# Nanobody edits against methionine–tRNA ligase

The target is methionine–tRNA ligase from Bacteria candidate phyla, possibly a single domain of it.

Target sequence: MISIDEFKKTELKVGKVLKVEEIEGLDKLYKLTVDLGEEKPRTILAGVKQFLKPKDLKNKNIVVVANLEPKEVRGVLSEGMLLAAEDEKGQPTLISPVAKVSPGTVIR

Starting nanobody, numbered sequentially along its chain: QVQLVESGGGLVQPRGSLRLSCAASGFTFTILSISWYRQAPGKEREMVSTIDLGTGETNYSDSVKGRFTISRDNAKNTVYLHMNSLKPEDTAVYYCNADTLHFGPWGQGTQVTVSS

Here is the predicted structure of the unmutated complex.
């Protein structure tokens, strides 16, 4: 069990996927450009490439862990983590708001 | 959460063979590569072999090149280490490690003992 104060340390936000790019030599990762309601969009790497097509992501709202330590892969800095559920076949399913909300909307 | 379970270790004679298994479960689509490491008594843990699960690209330490082969079965979410021409120096606990984008879980290890 965790306390509510421990949970509150995690910053979850709605992000809007603006662009989906491939990185040469990284067959499992997309490079996402994500609007989080900040001055500039963020770059976020997502390990869903083998299961989702760019059209399944582009212009979609997603849930982002916005306060993770950045991680660099092949010179690309990832500034957050896309959240997904795992279905019964072990495949990723995106998590999104049921109704429209603005990029950067806080999730609690 | 990704979990890794090693199996297949045991006692083997010199020049014998073993196949180790690293079975992954839970959020396995997040795994970018799987590596085998080993640790002999009194020594530091050292890399043995790595496989990139996206490209299939493999790497081996110099001490095992030509003797060990790393492979995968994506349908079973399992990576194998086929060890041939085993030597007493290969005696160690063998661990698999998964590199995901945000963390790198380890298995519990499986003992390999090569004796004469």
């Amino acid at each position: 069990m965790i306390s509510i104060d421990e949970f509150k340390k995690t910053e979850l936000k709605v992000g809007k996927v603006l662009k989906v790019e491939e990185i040469e030599g990284l067959d499992k990762l997309y490079k996402l450009t994500v609007d989080l309601g900040e001055e500039k969009p963020r770059t976020i790497l997502a390990g869903v490439k083998q299961f989702l097509k760019p059209k399944d992501l582009k212009n979609k709202n997603i849930v982002v862990v916005a306060n993770l330590e950045p991680k660099e892969v092949r010179g690309v800095l990832s500034e957050g983590m896309l959240l997904a559920a795992e279905d019964e076949k072990g495949q990723p399913t995106l998590i999104s708001p049921v109704a429209k909300v603005s990029p950067g909307t806080v999730i609690r | 959460q990704v979990q890794l379970v090693e199996s297949g270790g045991g006692l083997v004679q010199p020049r014998g063979s073993l196949r180790l298994s690293c079975a992954a479960s839970g959020f396995t689509f997040t795994i970018l590569s799987i590596s085998w490491y080993r640790q002999a008594p009194g020594k530091e843990r050292e890399m043995v072999s790595t496989i990139d699960l996206g490209t299939g690209e493999t790497n081996y330490s110099d001490s095992v090149k030509g003797r060990f082969t790393i492979s995968r079965d994506n349908a079973k979410n399992t990576v194998y280490l086929h060890m041939n021409s085993l030597k007493p120096e290969d005696t160690a606990v063998y661990y698999c490690n998964a590199d995901t984008l945000h963390f790198g879980p380890w298995g519990q290890g499986t003992q390999v003992t090569v004796s004469s």

All structures and binding changes here are computed predictions, not measurements.

## T28G, G54D and L101W

In the starting binder, Thr28 in CDR1 grazes target Lys28 and Glu86, and Gly54 in CDR2 grazes target Asp27 and Lys28. Leu101 in CDR3 rests against target Leu45 and makes a backbone hydrogen bond to Lys71.

The design underperforms in silico, so the start remains the parent sequence. It has no reliable placement on the target, and contacts cannot explain the loss.

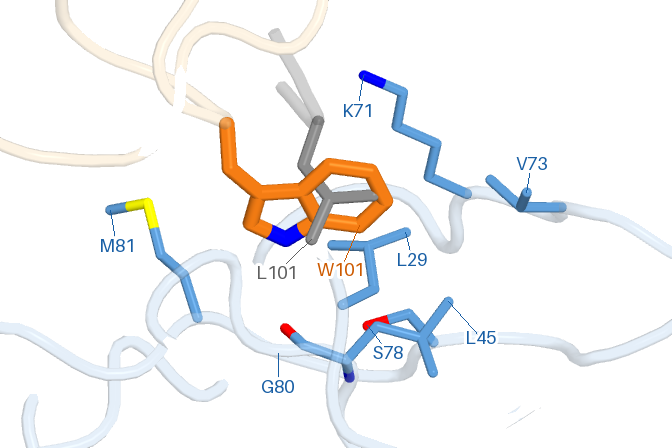
L101W near target Leu29, Leu45, Lys71 and Val73, with the old side chain gray, the new one orange and target residues blue. Dashes in these pictures mark polar contacts in a single prediction; only those that persist from model to model count as bonds in the text.

## G54D

This edit alone puts aspartate in place of binder Gly54, at the fringe of target Asp27 and Lys28. The modelled interaction gets stronger, and G54D is carried forward.

Asp54 lies against target Leu26 and Lys28 and hydrogen-bonds to the backbone of Asp27 and Lys28, while binder Asp52 gains a salt bridge to target Arg74. A short carboxylate suits exposed backbone amides and may anchor CDR2 on this loop. The previous loss therefore points to T28G, L101W or both.

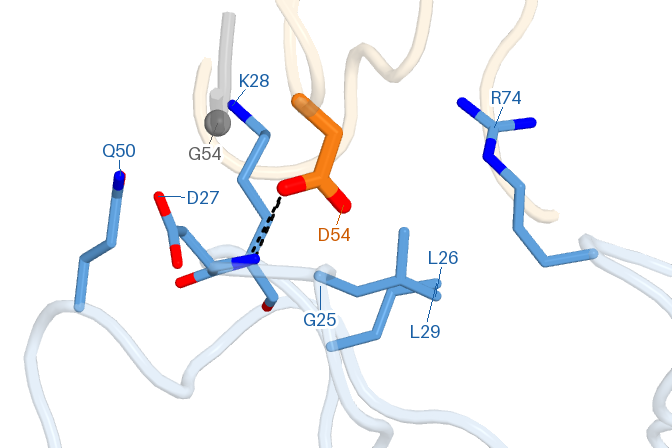
G54D with target Leu26, Asp27, Lys28 and Arg74.

## F27G, I31A and D99S

Binder Phe27 touches target Ala85 and Glu86, with a backbone hydrogen bond to the latter. Ile31 bonds through its backbone to target Lys28, and Asp99 forms a salt bridge with target Lys71.

These edits are predicted to impair binding severely and are dropped. No dependable pose emerges. Trimming two side chains may loosen CDR1 just as serine removes a charge pair from CDR3.

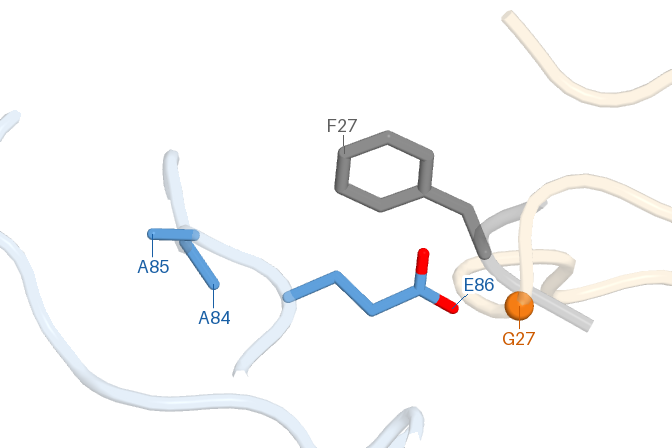
F27G laid onto the earlier design's pose, beside target Ala84, Ala85 and Glu86.

## G26E, L32H and D99Y

Binder Gly26 skims target Glu86, Leu32 meets target Leu29, and Asp99 pairs with target Lys71. The design is expected to be a much weaker binder, and the parent sequence stands.

Its binding geometry is uncertain. Each edit has a plausible cost: glutamate near another acid, a polar ring at a hydrophobic contact, and a neutral residue where a salt bridge was.

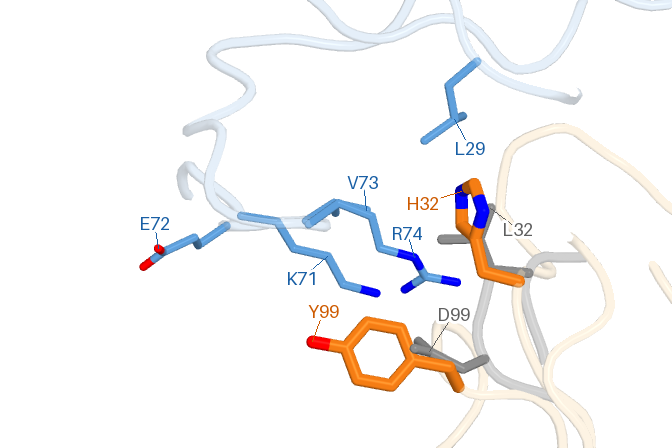
D99Y and L32H laid onto the earlier design's pose, with target Leu29, Lys71, Val73 and Arg74.

## F27M, F29L and D54N

Binder Phe27 lies along target Ala85 and Glu86, Phe29 contacts target Phe51 and Pro92, and Asp54 holds the target loop from Leu26 to Lys28. With these edits the modelled interaction gets far weaker, and none is kept.

The new contacts cannot be assigned. Leucine may cover too little of the hydrophobic patch, and asparagine gives up the charge of Asp54, but neither is tested alone.

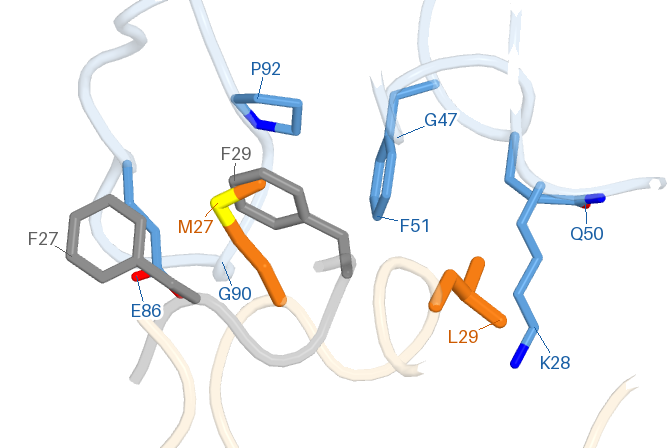
F29L and F27M near target Phe51, Glu86 and Pro92.

## F29Y and H102Y

Tyrosine replaces both binder Phe29, which meets target Phe51 and Pro92, and His102, which meets target Leu68 and Met81. The pair underperforms the parent sequence in silico and is set aside.

Tyr29 keeps both partners, whereas Tyr102 keeps only Met81. Binder Leu32 gains contact with target Val73, and Leu101 loses its backbone hydrogen bond to target Lys71. The cost could come from a hydroxyl at the nonpolar patch or from the altered CDR3 contacts.

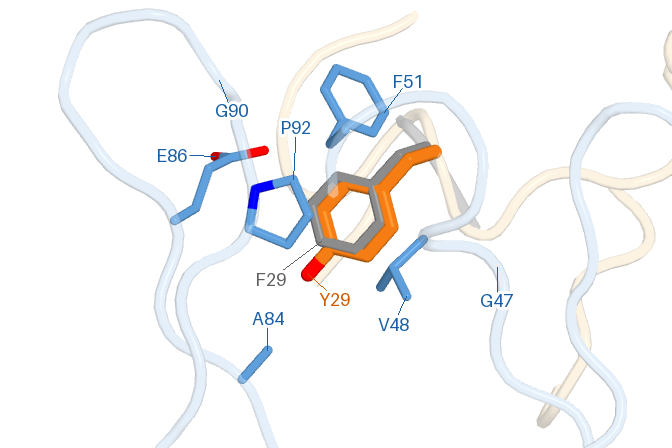
F29Y among target Val48, Phe51, Ala84 and Pro92.

## F27W and I31L

Binder Phe27 sits against target Ala85 and bonds through its backbone to Glu86, as Ile31 does to target Lys28. The edits are predicted to impair binding, so the parent sequence is unchanged.

The design cannot be placed with confidence. Both edits preserve hydrophobic character, which suggests that side-chain size or branching affects how CDR1 presents its backbone.

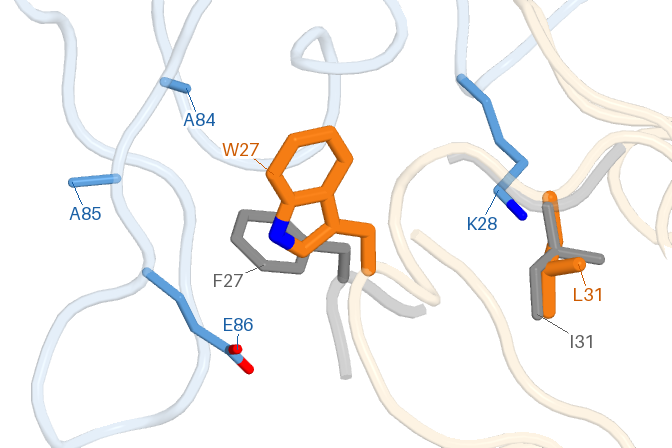
F27W and I31L with target Lys28, Ala84, Ala85 and Glu86.

## T100D and H102Y

Binder Thr100 makes a backbone hydrogen bond to target Lys71, and His102 touches target Leu68 and Met81. The modelled interaction stays about the same, and the edits are not adopted.

Asp100 finds no steady partner, and Tyr102 again contacts only target Met81. Unless their effects cancel, both edits appear tolerated, making F29Y the likelier liability in the earlier tyrosine pair.

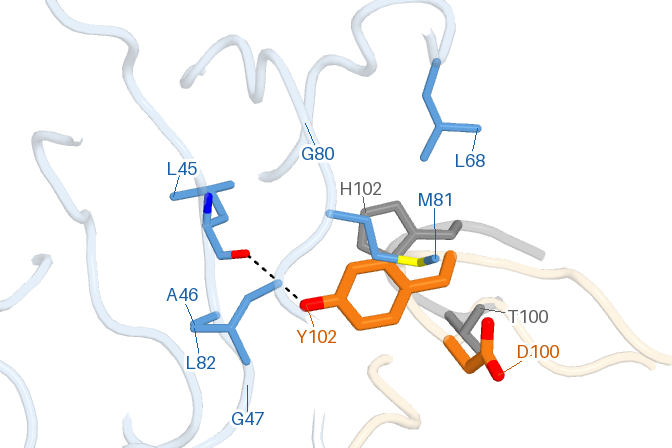
H102Y and T100D near target Leu45, Leu68 and Met81.

## F29Y and L101K

Binder Phe29 faces target Phe51 and Pro92. In the parent sequence, Leu101 nestles among target Leu29, Leu45, Ala46 and Val73, its backbone bonded to Lys71.

This design underperforms in silico by a wide margin and is discarded. There is no trustworthy pose, but burying a charged lysine among aliphatic side chains would probably be costly, on top of any penalty from Tyr29.

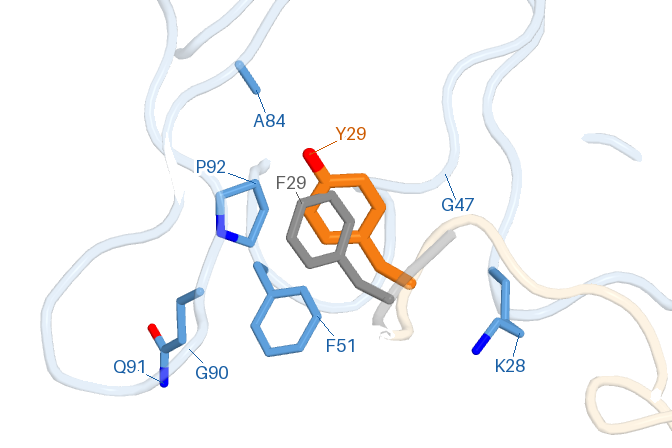
F29Y laid onto the earlier design's pose, near target Phe51, Ala84, Gln91 and Pro92.

## D54S and H102T

Binder Asp54 hydrogen-bonds to the backbone of target Asp27 and Lys28, while His102 leans on target Leu68 and Met81. A much weaker binder is expected from these edits, and neither is retained.

The complex is too uncertain to inspect. Serine may be a poor substitute for the carboxylate, and threonine may lack the surface that a histidine or tyrosine ring offers target Met81.

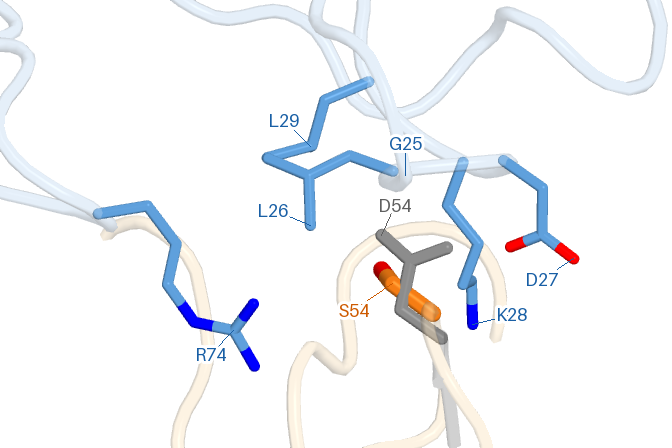
D54S beside target Leu26, Asp27, Lys28 and Arg74.

## F29Y, D54Y and T100P

These edits span all three binder loops: Phe29 touches target Phe51 and Pro92, Asp54 grips target Leu26 to Lys28, and Thr100 bonds to target Lys71. The modelled interaction gets much weaker, leaving the parent sequence in place.

No clear pose results. Every replacement of Asp54 so far accompanies a large loss, though always with other edits. Here proline could also distort CDR3, since it restricts the backbone and lacks an amide hydrogen.

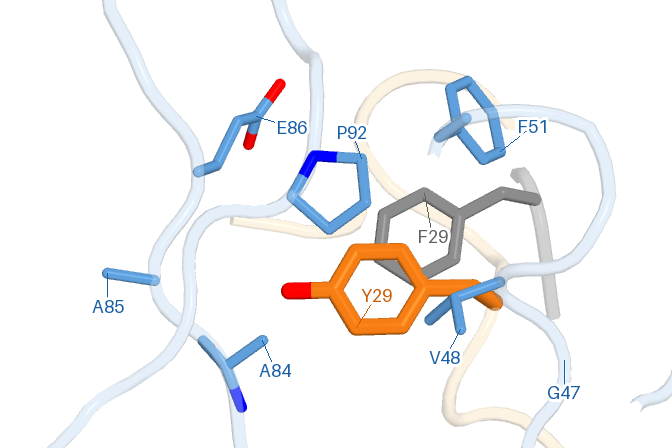
F29Y with target Val48, Phe51, Glu86 and Pro92.

## L32W and F103V

Binder Leu32 contacts target Leu29, and Phe103 only brushes target Met81. Together the edits are predicted to impair binding greatly, and both are dropped.

The new side chains cannot be located reliably. Because Phe103 makes so little contact, crowding by Trp32 is a reasonable suspect, though an effect of valine on loop shape remains possible.

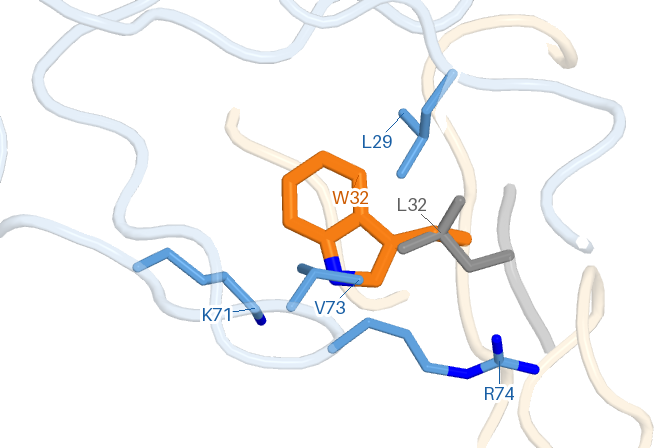
L32W near target Leu29, Lys71, Val73 and Arg74.

## F29W and D99E

Both edits enlarge a binder residue while keeping its character: Phe29 rests on target Phe51 and Pro92, and Asp99 pairs with target Lys71. The design outperforms in silico and becomes the parent sequence.

Trp29 keeps the old contacts, adds target Gly47, Val48 and Ala84, and hydrogen-bonds to Glu86. Glu99 forms its salt bridge with target Arg74 instead, and binder Thr100 loses its bond to target Lys71. The indole probably fills the patch more fully, although the longer acid may share the credit.

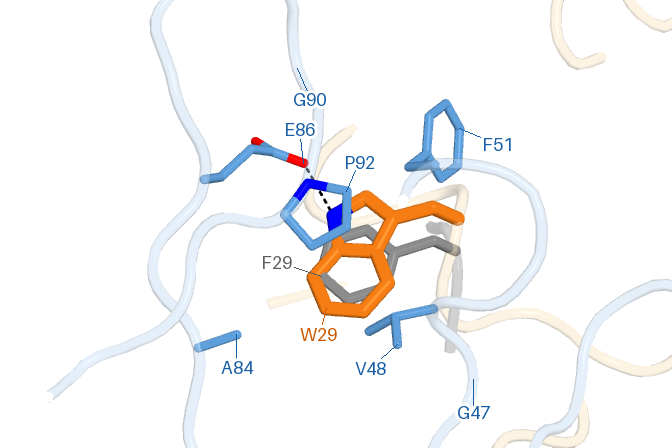
F29W among target Gly47, Val48, Phe51, Ala84, Glu86 and Pro92.

## I31V, H102Y and F103D

Binder Ile31 bonds through its backbone to target Lys28, His102 now touches target Met81 alone, and Phe103 has no consistent partner. The edits are predicted to improve binding, and all three are carried forward.

Val31 and Tyr102 preserve the existing contacts, and Asp103 just reaches target Lys71. Binder Trp29 now lies against target Glu86 and Gln91 but loses Ala84 and its hydrogen bond to Glu86. Binder Leu32 gains a backbone hydrogen bond to target Arg74, while Leu101 leaves target Leu45. An acid near lysine may help, but these mixed shifts single out no cause.

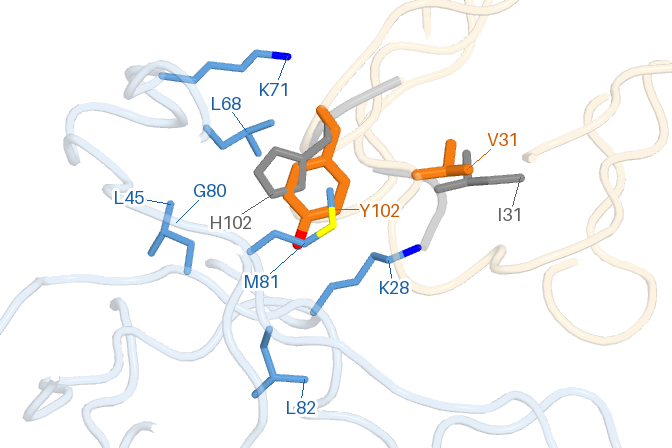
H102Y and I31V with target Lys28, Leu68, Lys71 and Met81.

## F27A and D52H

Binder Phe27 makes a backbone hydrogen bond to target Glu86, and Asp52 forms a salt bridge with target Arg74. The modelled interaction gets stronger, making this design the parent sequence.

Ala27 has no steady contact, and His52 only grazes target Arg74. Binder Asp54 takes up the bridge to that arginine, giving up its side-chain bonds to the backbone of target Asp27 and Lys28. Trp29 regains target Ala84 and Leu101 regains target Leu45, while Leu32 loses its bond to target Arg74. The benefit seems indirect, perhaps from better seating of the hydrophobic residues.

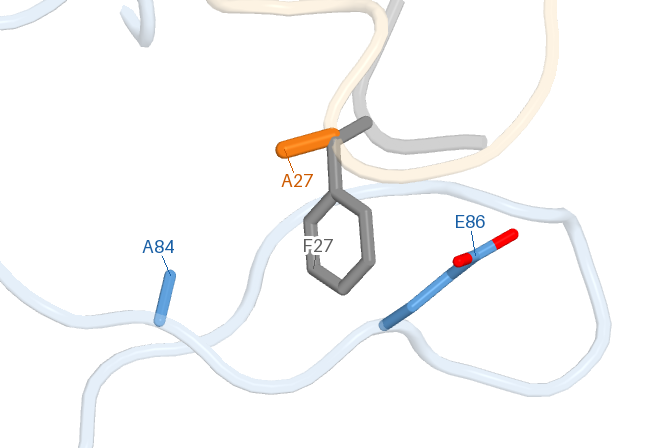
F27A beside target Ala84 and Glu86.

## H52D and L53F

Binder His52, in light contact with target Arg74, reverts to aspartate, and Leu53, at the edge of target Asp27 and Lys28, becomes phenylalanine. The design is expected to be a weaker binder and is not kept.

Asp52 recovers its bridge to target Arg74, and Phe53 lies against target Lys28. Binder Trp29 gains a backbone hydrogen bond to that lysine, and Asp54 again bonds to the target loop's backbone. These added contacts do not explain the loss.

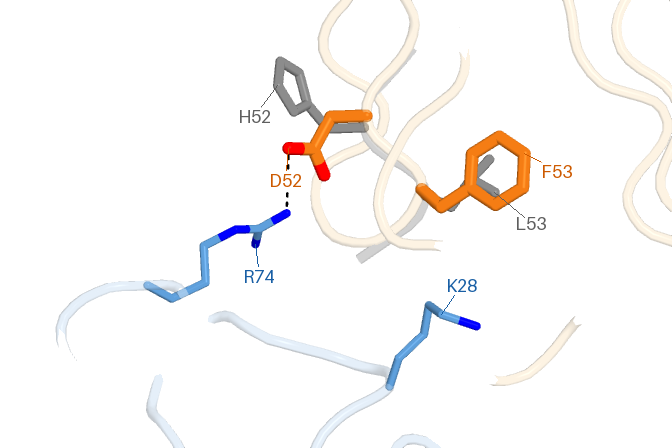
L53F and H52D with target Lys28 and Arg74.

## T55K

Binder Thr55 makes only glancing contact with target Gly25 and Leu26. With lysine there, predicted binding is essentially unchanged, and the parent sequence is retained.

Lys55 rests against target Leu26 but brings its positive charge close to Arg74. The extra contact and the repulsion may offset each other.

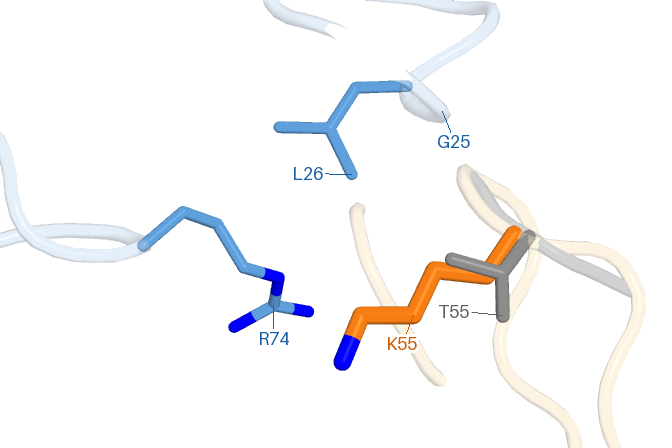
T55K near target Gly25, Leu26 and Arg74.

## The resulting design

The best design carries F27A, F29W, I31V, D52H, G54D, D99E, H102Y and F103D. It far outperforms the start in silico, with moderate confidence in its predicted interface.

Final sequence: QVQLVESGGGLVQPRGSLRLSCAASGATWTVLSISWYRQAPGKEREMVSTIHLDTGETNYSDSVKGRFTISRDNAKNTVYLHMNSLKPEDTAVYYCNAETLYDGPWGQGTQVTVSS

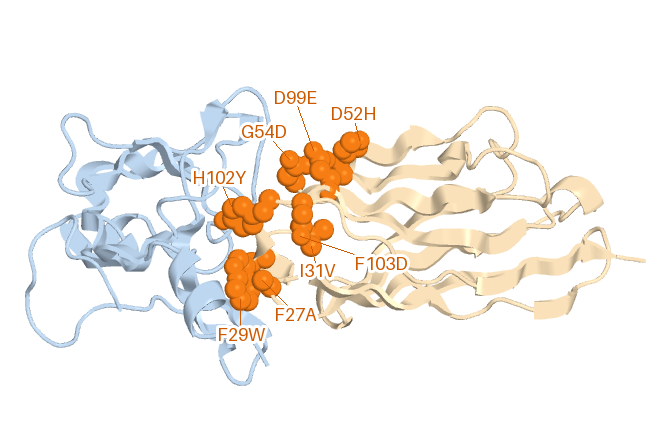
The whole final complex, with the target pale blue, the binder pale orange and side chains that differ from the start as orange spheres.

## What the predictions favor

The predictions favor hydrophobic anchors in CDR1 and CDR3. Binder position 29 suits a large aromatic, with tryptophan finally contacting target Ala84, Glu86, Gln91 and Pro92. Leucine suits position 101, among target Leu29, Leu45, Ala46 and Val73, and position 32, against target Leu29 and Arg74. A ring at binder position 102, histidine or tyrosine, covers target Met81 and can reach Leu68.

They also favor acids at binder positions 54 and 99, both ending in salt bridges to target Arg74. Asp54 additionally lies against target Leu26 and Lys28 and shares a backbone-to-backbone hydrogen bond with Asp27; G54D is the only edit predicted to help on its own. Binder Val31 and Thr100 supply backbone bonds to target Lys28 and Lys71, so loop shape probably matters most there. Binder position 27 need not be aromatic, nor position 52 acidic.

The predictions argue against removing the acids at binder positions 54 and 99, and against tyrosine or leucine at 29, histidine or tryptophan at 32, and lysine or tryptophan at 101. All of these warnings come from combined edits, so each marks a likely liability whose individual cost is unknown.